# Changing a minibinder against a Rhabditida PRELI/MSF1 domain-containing protein

The target was a PRELI/MSF1 domain-containing protein from Rhabditida.

Target sequence: MRIWSSEHIFDHEWETVAQAAFRKYPNPLNRSITGIDVVKQTLEAGKILTERIIQSHFSIPSWATKLTGFSGTQYSHEYTVIDPTRKEFSLTTRNLNGSSFLRVDEKLTYTPAHEDPNKTILKQDVIVTITLPAFADYCEKTFLSIYSQNANKGRQGVEWVIDHLKKEYEAISTKVSSEVHEMSEKVLRSFGTTSSSSPKPSTPPPPST

Starting binder: MKRAFLLIYVEKPYRRYGYDLIFFPEEEAGEVLEYYREKYRREDREYRRRYGLRRRSIIRLRRL

This is the structural model for those sequences.
């Protein structure tokens, strides 16, 4: 059994990071995920509770397949709690298949930085247990090395979604400003004899995923 | 002050739906709702163009 813990700071307020983290699937930066099924999603006491089954595919060496019977396809259960009142977004995952030789328990928590409300802390905690006749410790170390690299990709995926969320809000703000300008011109026309023109603002760009 | 909202989208004629978390000031709800309604109307037109099938997306906001 090995435990890995990490903290990461996003230079964005909690609401921004929470929106991005909730939308991070599917995203083009994490291609290991091959399927997502929302099993249950409920709204209770102002919280969003979500259960998902995540299908992932990993290329694994043939010696590992022969040793474990694992084909490279993994299913995980994900439980997500979003509490806007406490500004807490938590995500807990565990593998569903291969538990006889591999146990992975993961918890992610997004909260505001204590001393800077414009920043968000991501805490990641992982417990890995590999049950093999030999080399279990080496396999656990190797797993956590790969996990650490994938965690960095996951954080980059959140930043990618944040950039797209900011573009969405800019598009909304531009539309509001254009509507105010158009109304101001209508008011001016009602006091004058100016020929009408009605340029419509273009629709915002499509949302990203 | 930003408030938490749930963006709800439902595709017809079949029940296919999803939820997104969104934060914005409550007074902006009308503008935000219209932005997403127009976004999904565009996607529904593209779906009809590509596949020749009707799809209508219904968009709602629910405050948490």

All structures here, and every gain, loss or tie in binding, were computational estimates rather than measurements.

## 1. F23P

Predicted binding after F23P was weaker. F23, on the binder's second strand, had rested against target W14, E15, Q19 and P84 and made a backbone hydrogen bond to Q19. The variant could not be placed reliably, but proline lacks both the aromatic ring and a backbone NH and suits strands poorly, so several causes were plausible. The starting design remained the running best.

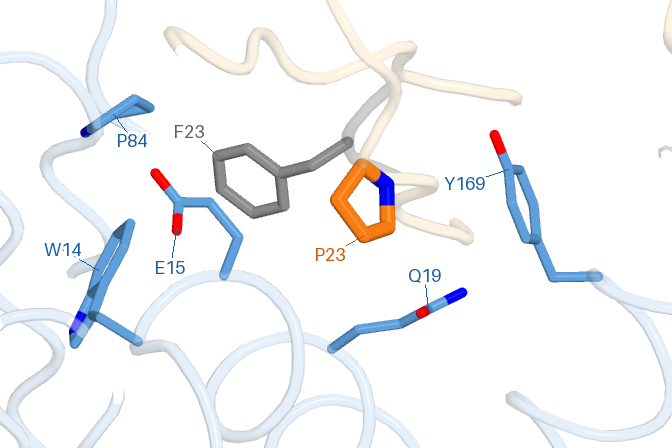
F23P, with the old side chain in gray, the new one in orange, and target W14, E15, Q19 and P84 in blue. Only one of the repeated predictions is pictured each time, with dashes for its possible hydrogen bonds; the discussion ignores those that don't recur across predictions.

## 2. F23Y

Computed affinity for the target after F23Y was reduced. Tyrosine kept the ring and added only a hydroxyl, yet no dependable binding arrangement emerged. Perhaps the site beside target W14 and P84 had no room or hydrogen-bonding partner for a polar tip. The binder kept F23.

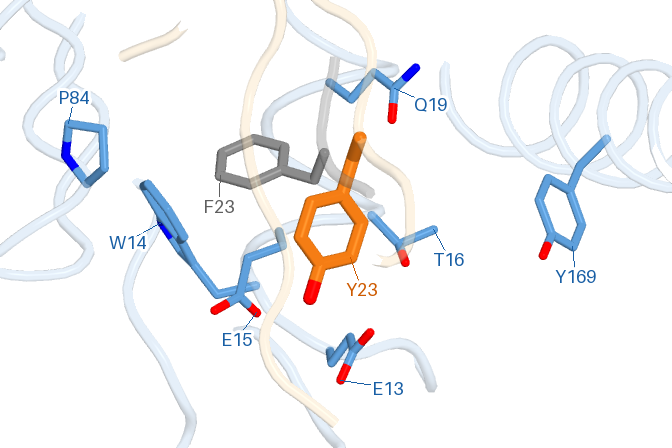
F23Y beside target W14, E15, Q19 and P84.

## 3. K2N

With K2N applied, modelled binding to the target was reduced. K2, in a binder loop, had formed a salt bridge with target E13, which the shorter, neutral asparagine could not reproduce. Losing that charge pair was a likely cause, although the variant's position on the target was uncertain. The change was dropped.

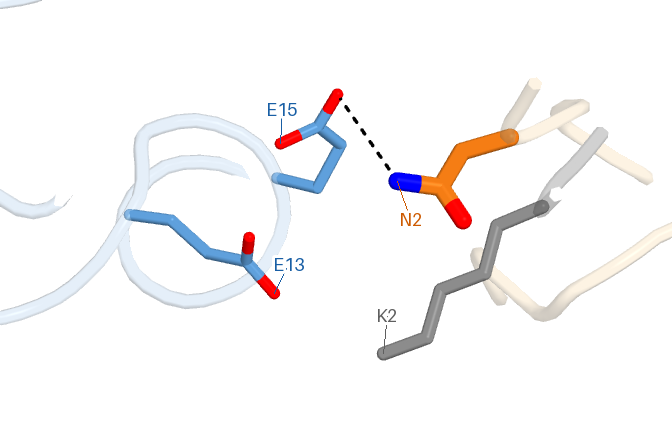
K2N near target E13 and E15.

## 4. K2Q, F23Y and E34L

Introducing K2Q, F23Y and E34L gave looser predicted binding. Glutamine removed the charge that had paired with target E13, tyrosine repeated trial 2, and E34, on the binder's first helix, had no lasting target contact to lose. With simultaneous changes and no trustworthy model of the complex, the blame could not be divided. None was kept.

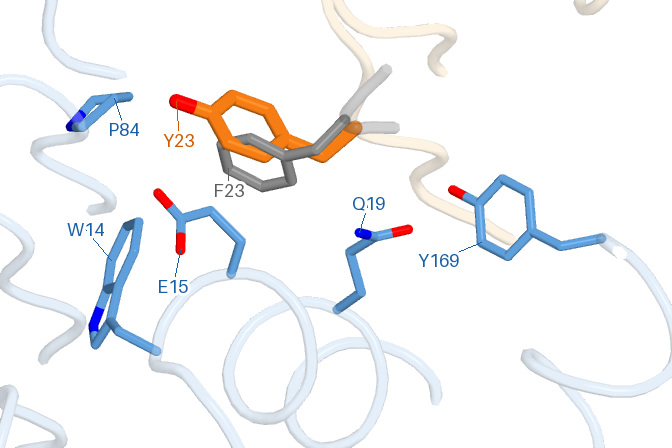
The F23Y change from this set, with target W14, E15, Q19 and P84.

## 5. R3K, K12E and G18Y

The interface after R3K, K12E and G18Y was predicted to be more stable. On the binder's first strand, K3 formed a salt bridge with target E13, where R3 had made no consistent contact. Binder positions 12 and 18, on the first and second strands, had no steady partner before or after.

The binder also shifted. Its F5 settled against target I48 and P84, and its L7 against target Q41, while binder K2, A4 and L21 let go of target E13, P84 and A18, respectively. The new seating may have helped, but no single change could take the credit. All three passed into the new running best.

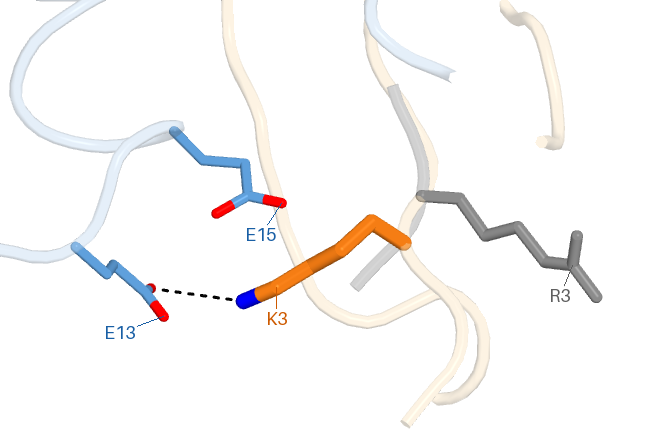
R3K near target E13 and E15.

## 6. D20E

Predicted binding after D20E was about the same. D20, on the binder's second strand, had a salt bridge with target R23, and the longer glutamate preserved it while also leaning on that arginine. A shift paired binder K39 with target E168 but separated binder L7 from target Q41. Either acid seemed adequate, and the running best kept D20.

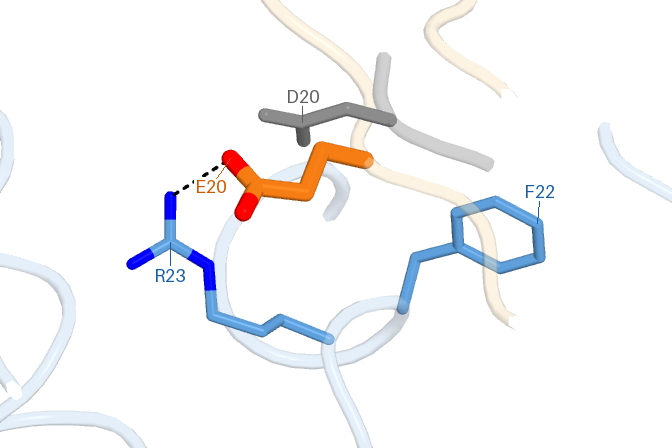
D20E beside target F22 and R23.

## 7. F23R

Computed affinity after F23R was sharply reduced. In the running best, binder F23 lay against target W14, E15 and P84. Arginine might in principle have paired with target E15, but no convincing complex was found. A flexible, charged side chain was probably a poor substitute for a nonpolar ring next to tryptophan and proline. F23 stayed.

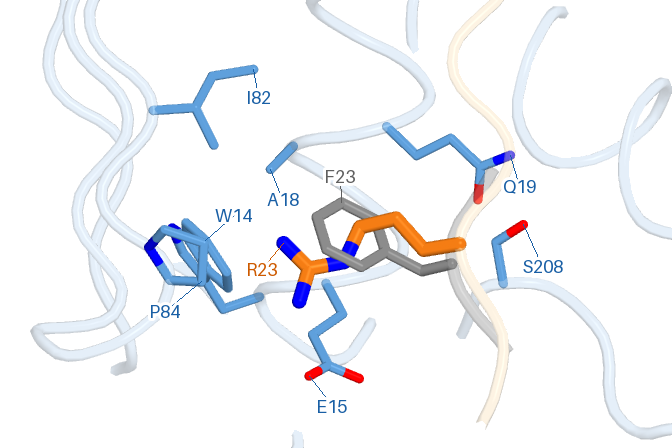
F23R among target W14, E15, A18, Q19 and P84.

## 8. L21I

With L21I applied, modelled binding was roughly maintained. L21, on the binder's second strand, had reached a hydrophobic patch of target F22, I48 and I82. Isoleucine, which branches closer to the backbone, reached only F22, and a shift took binder L7 off target Q41. The contacts did not explain why these losses cost so little. The running best retained L21.

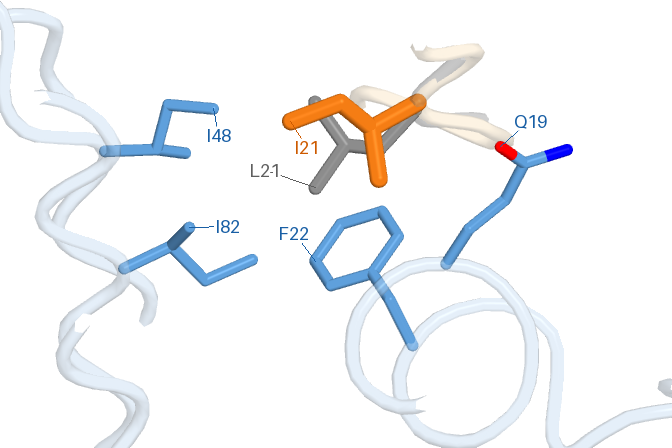
L21I with target F22, I48 and I82.

## 9. F23I

Introducing F23I led to looser predicted binding. Isoleucine kept the backbone hydrogen bond to target Q19 and touched target E15 and Q19, but lost W14 and P84. As the binder moved, its K3 left target E13 and its F5 left target P84, while its E38 gained a salt bridge with target K175. Hydrophobicity alone apparently could not replace the flat ring's reach, and the change was discarded.

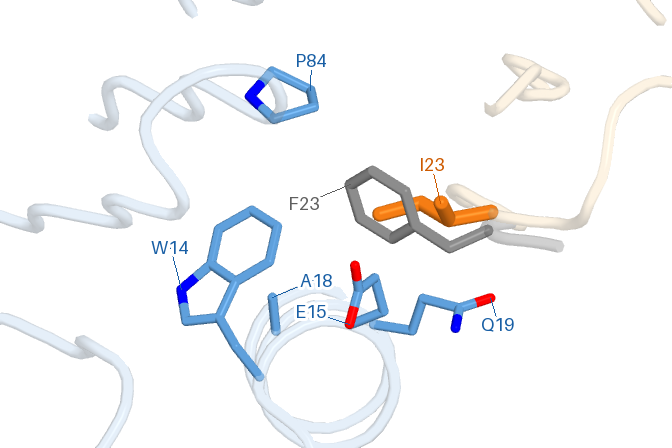
F23I beside target W14, E15, Q19 and P84.

## 10. I22Q, F23S and Y35A

The interface after I22Q, F23S and Y35A was predicted to be far less stable. Binder I22 had only grazed target Q19 and R23, but F23 had occupied the site by target W14, and Y35, on the binder's first helix, had rested on target I172. Swapping both aromatic rings for small side chains presumably removed much buried surface. No reliable complex was available to separate the effects, and the set was dropped.

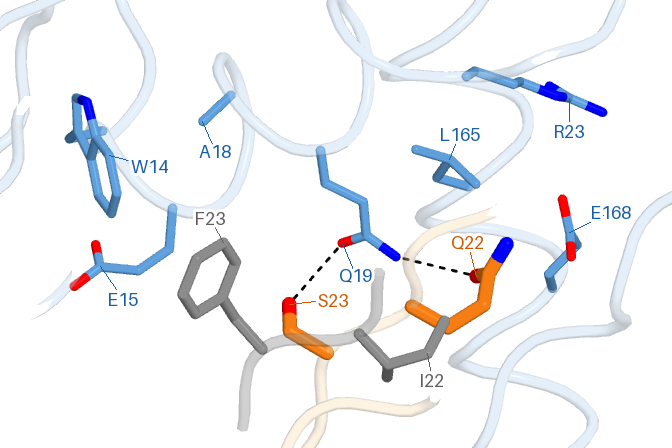
F23S and I22Q near target W14, E15, Q19 and R23.

## 11. E28S

Predicted binding after E28S was weaker. E28, in a binder loop, had hydrogen-bonded to target Y169. Serine found no regular partner, and the binder sat on the target in a different way. Glutamate's length and carboxylate may therefore have helped set the orientation. E28 was retained.

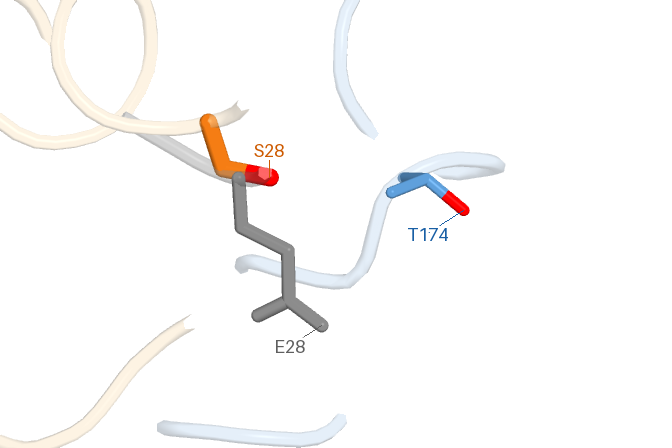
E28S near target T174, with the old binder superimposed on the new placement.

## 12. L64I

Computed affinity for the target after L64I was improved. The binder's last residue, in a loop, lay against target P84 both as leucine and as isoleucine. The different branching might have fitted the proline ring better, but the unchanged contacts did not explain the gain. This variant became the running best.

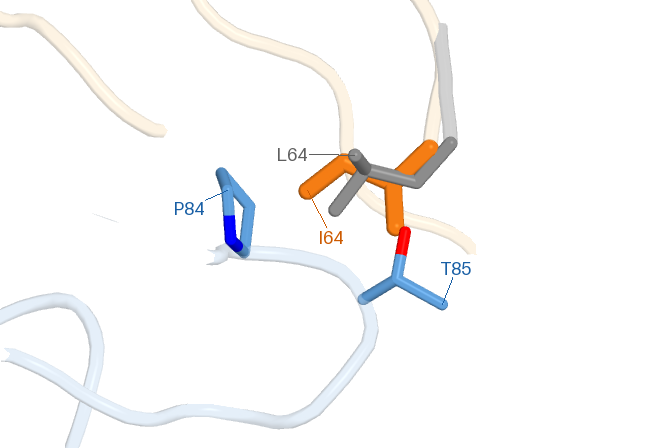
L64I beside target P84 and T85.

## 13. F5W

With F5W applied, modelled binding was reduced. F5, on the binder's first strand, had covered target L43, I48 and P84, whereas tryptophan held no persistent contact, suggesting it was too bulky for that nonpolar patch.

The binder shifted and recovered some of its starting contacts, with its K2, A4 and L21 again meeting target E13, P84 and A18. In exchange, binder K3, L7 and Y17 lost target E13, I48 and V38, respectively. The running best kept F5.

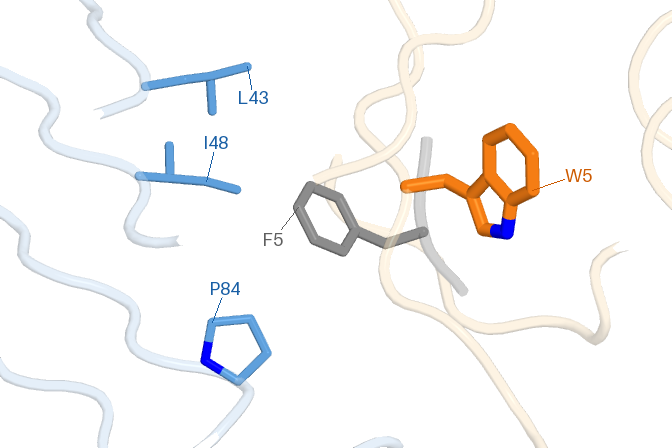
F5W with target L43, I48 and P84.

## 14. K3I, D20N and L53G

Introducing K3I, D20N and L53G produced much looser predicted binding. The first two changes removed the binder charges that had paired with target E13 and R23. L53, in a binder loop, had not engaged the target steadily, though glycine could have loosened the fold. The missing salt bridges were the natural suspects, but no change was isolated and the variant could not be positioned with confidence. None was carried forward.

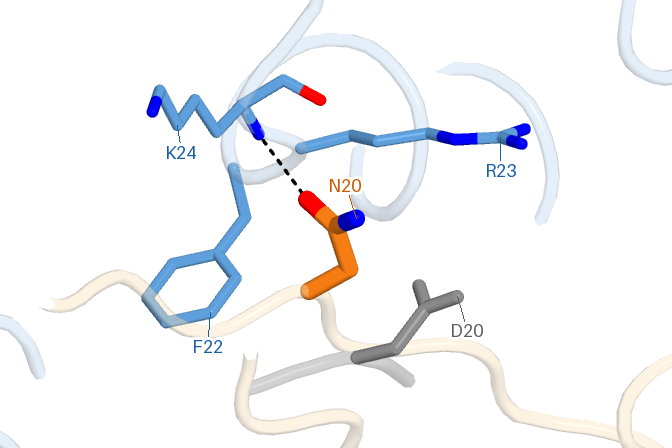
D20N near target F22, R23 and K24.

## 15. Y9E

The interface after Y9E was predicted to be far more stable. Y9, on the binder's first strand, had lacked a steady partner, whereas glutamate hydrogen-bonded to target Q41, whose amide is a good donor for a carboxylate.

Nearby, binder Y18 gained a backbone hydrogen bond to target Q41 and contact with target T42, and binder L7 closed onto target L43. The new bond may have drawn both binder strands against this target strand. E9 entered the running best.

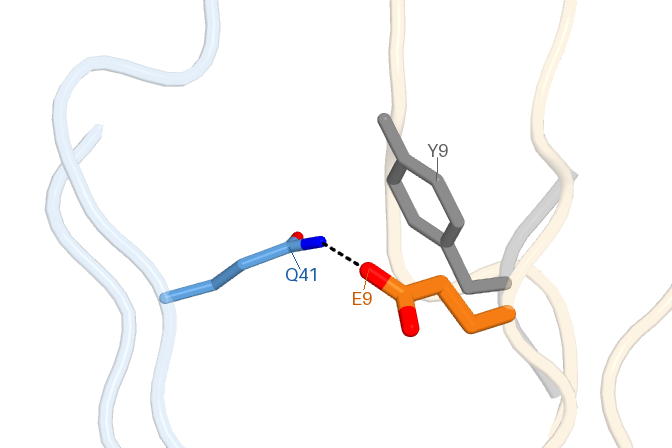
Y9E beside target Q41.

## 16. F23Y

Predicted binding after F23Y, now made in the updated running best, was far weaker. Tyrosine touched target W14, E15 and Q19 and kept the backbone hydrogen bond, but no longer met target P84. The binder shifted, pulling its F5 and L7 off target L43 and breaking the bond between its E9 and target Q41. Accommodating the hydroxyl apparently disturbed contacts well beyond its own site. The change was dropped.

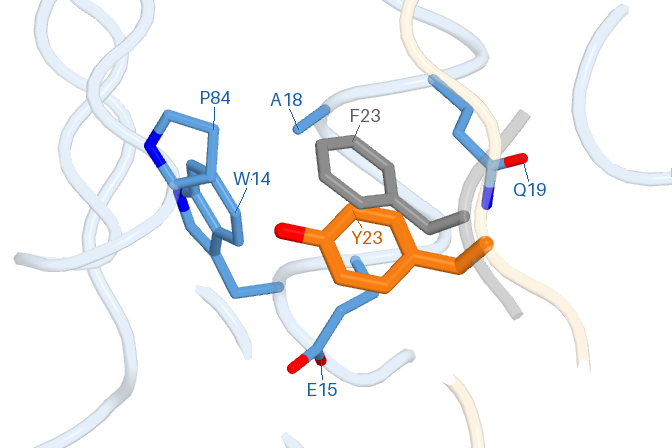
F23Y among target W14, E15, A18, Q19 and P84.

## The final design and what the predictions favored

The overall best design carried R3K, Y9E, K12E, G18Y and L64I, and was predicted to bind far better than the start.

Final binder: MKKAFLLIEVEEPYRRYYYDLIFFPEEEAGEVLEYYREKYRREDREYRRRYGLRRRSIIRLRRI

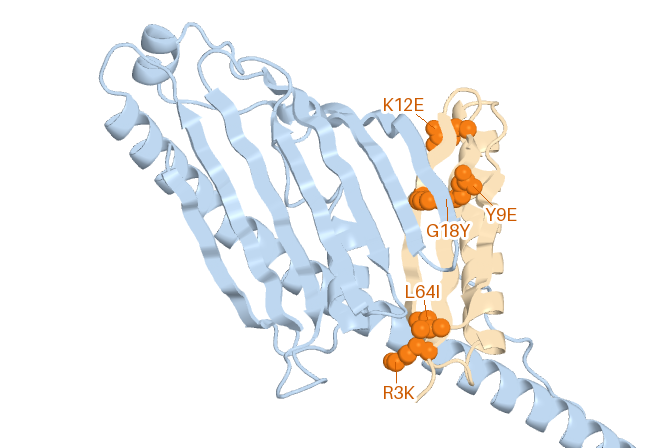
The whole final complex, with the target in pale blue, the binder in pale orange, and side chains that differ from the start as orange spheres.

The predictions favored closely fitted nonpolar side chains along the binder's strands. The clearest preference was phenylalanine at binder position 23, against target W14, E15 and P84, with a backbone hydrogen bond to target Q19. Binder F5 and L7 covered target L43 and I48, with binder Y18 alongside. Leucine or isoleucine served at binder position 21 against target F22, and isoleucine was preferred at 64 against target P84.

Around that core, the predictions favored matched polar partners, above all glutamate at binder position 9 for target Q41. The best model also paired binder K3 with target E13, an acid at binder position 20 with target R23, and binder E28 with target Y169. Binder E31, Y35 and Y36 lay along the target helix bearing E168, I172 and V176, though none was tested alone.

The predictions disfavored every replacement tried for binder F23, even tyrosine, as well as tryptophan at position 5, serine at 28, and variants that removed the charges facing target E13 or R23.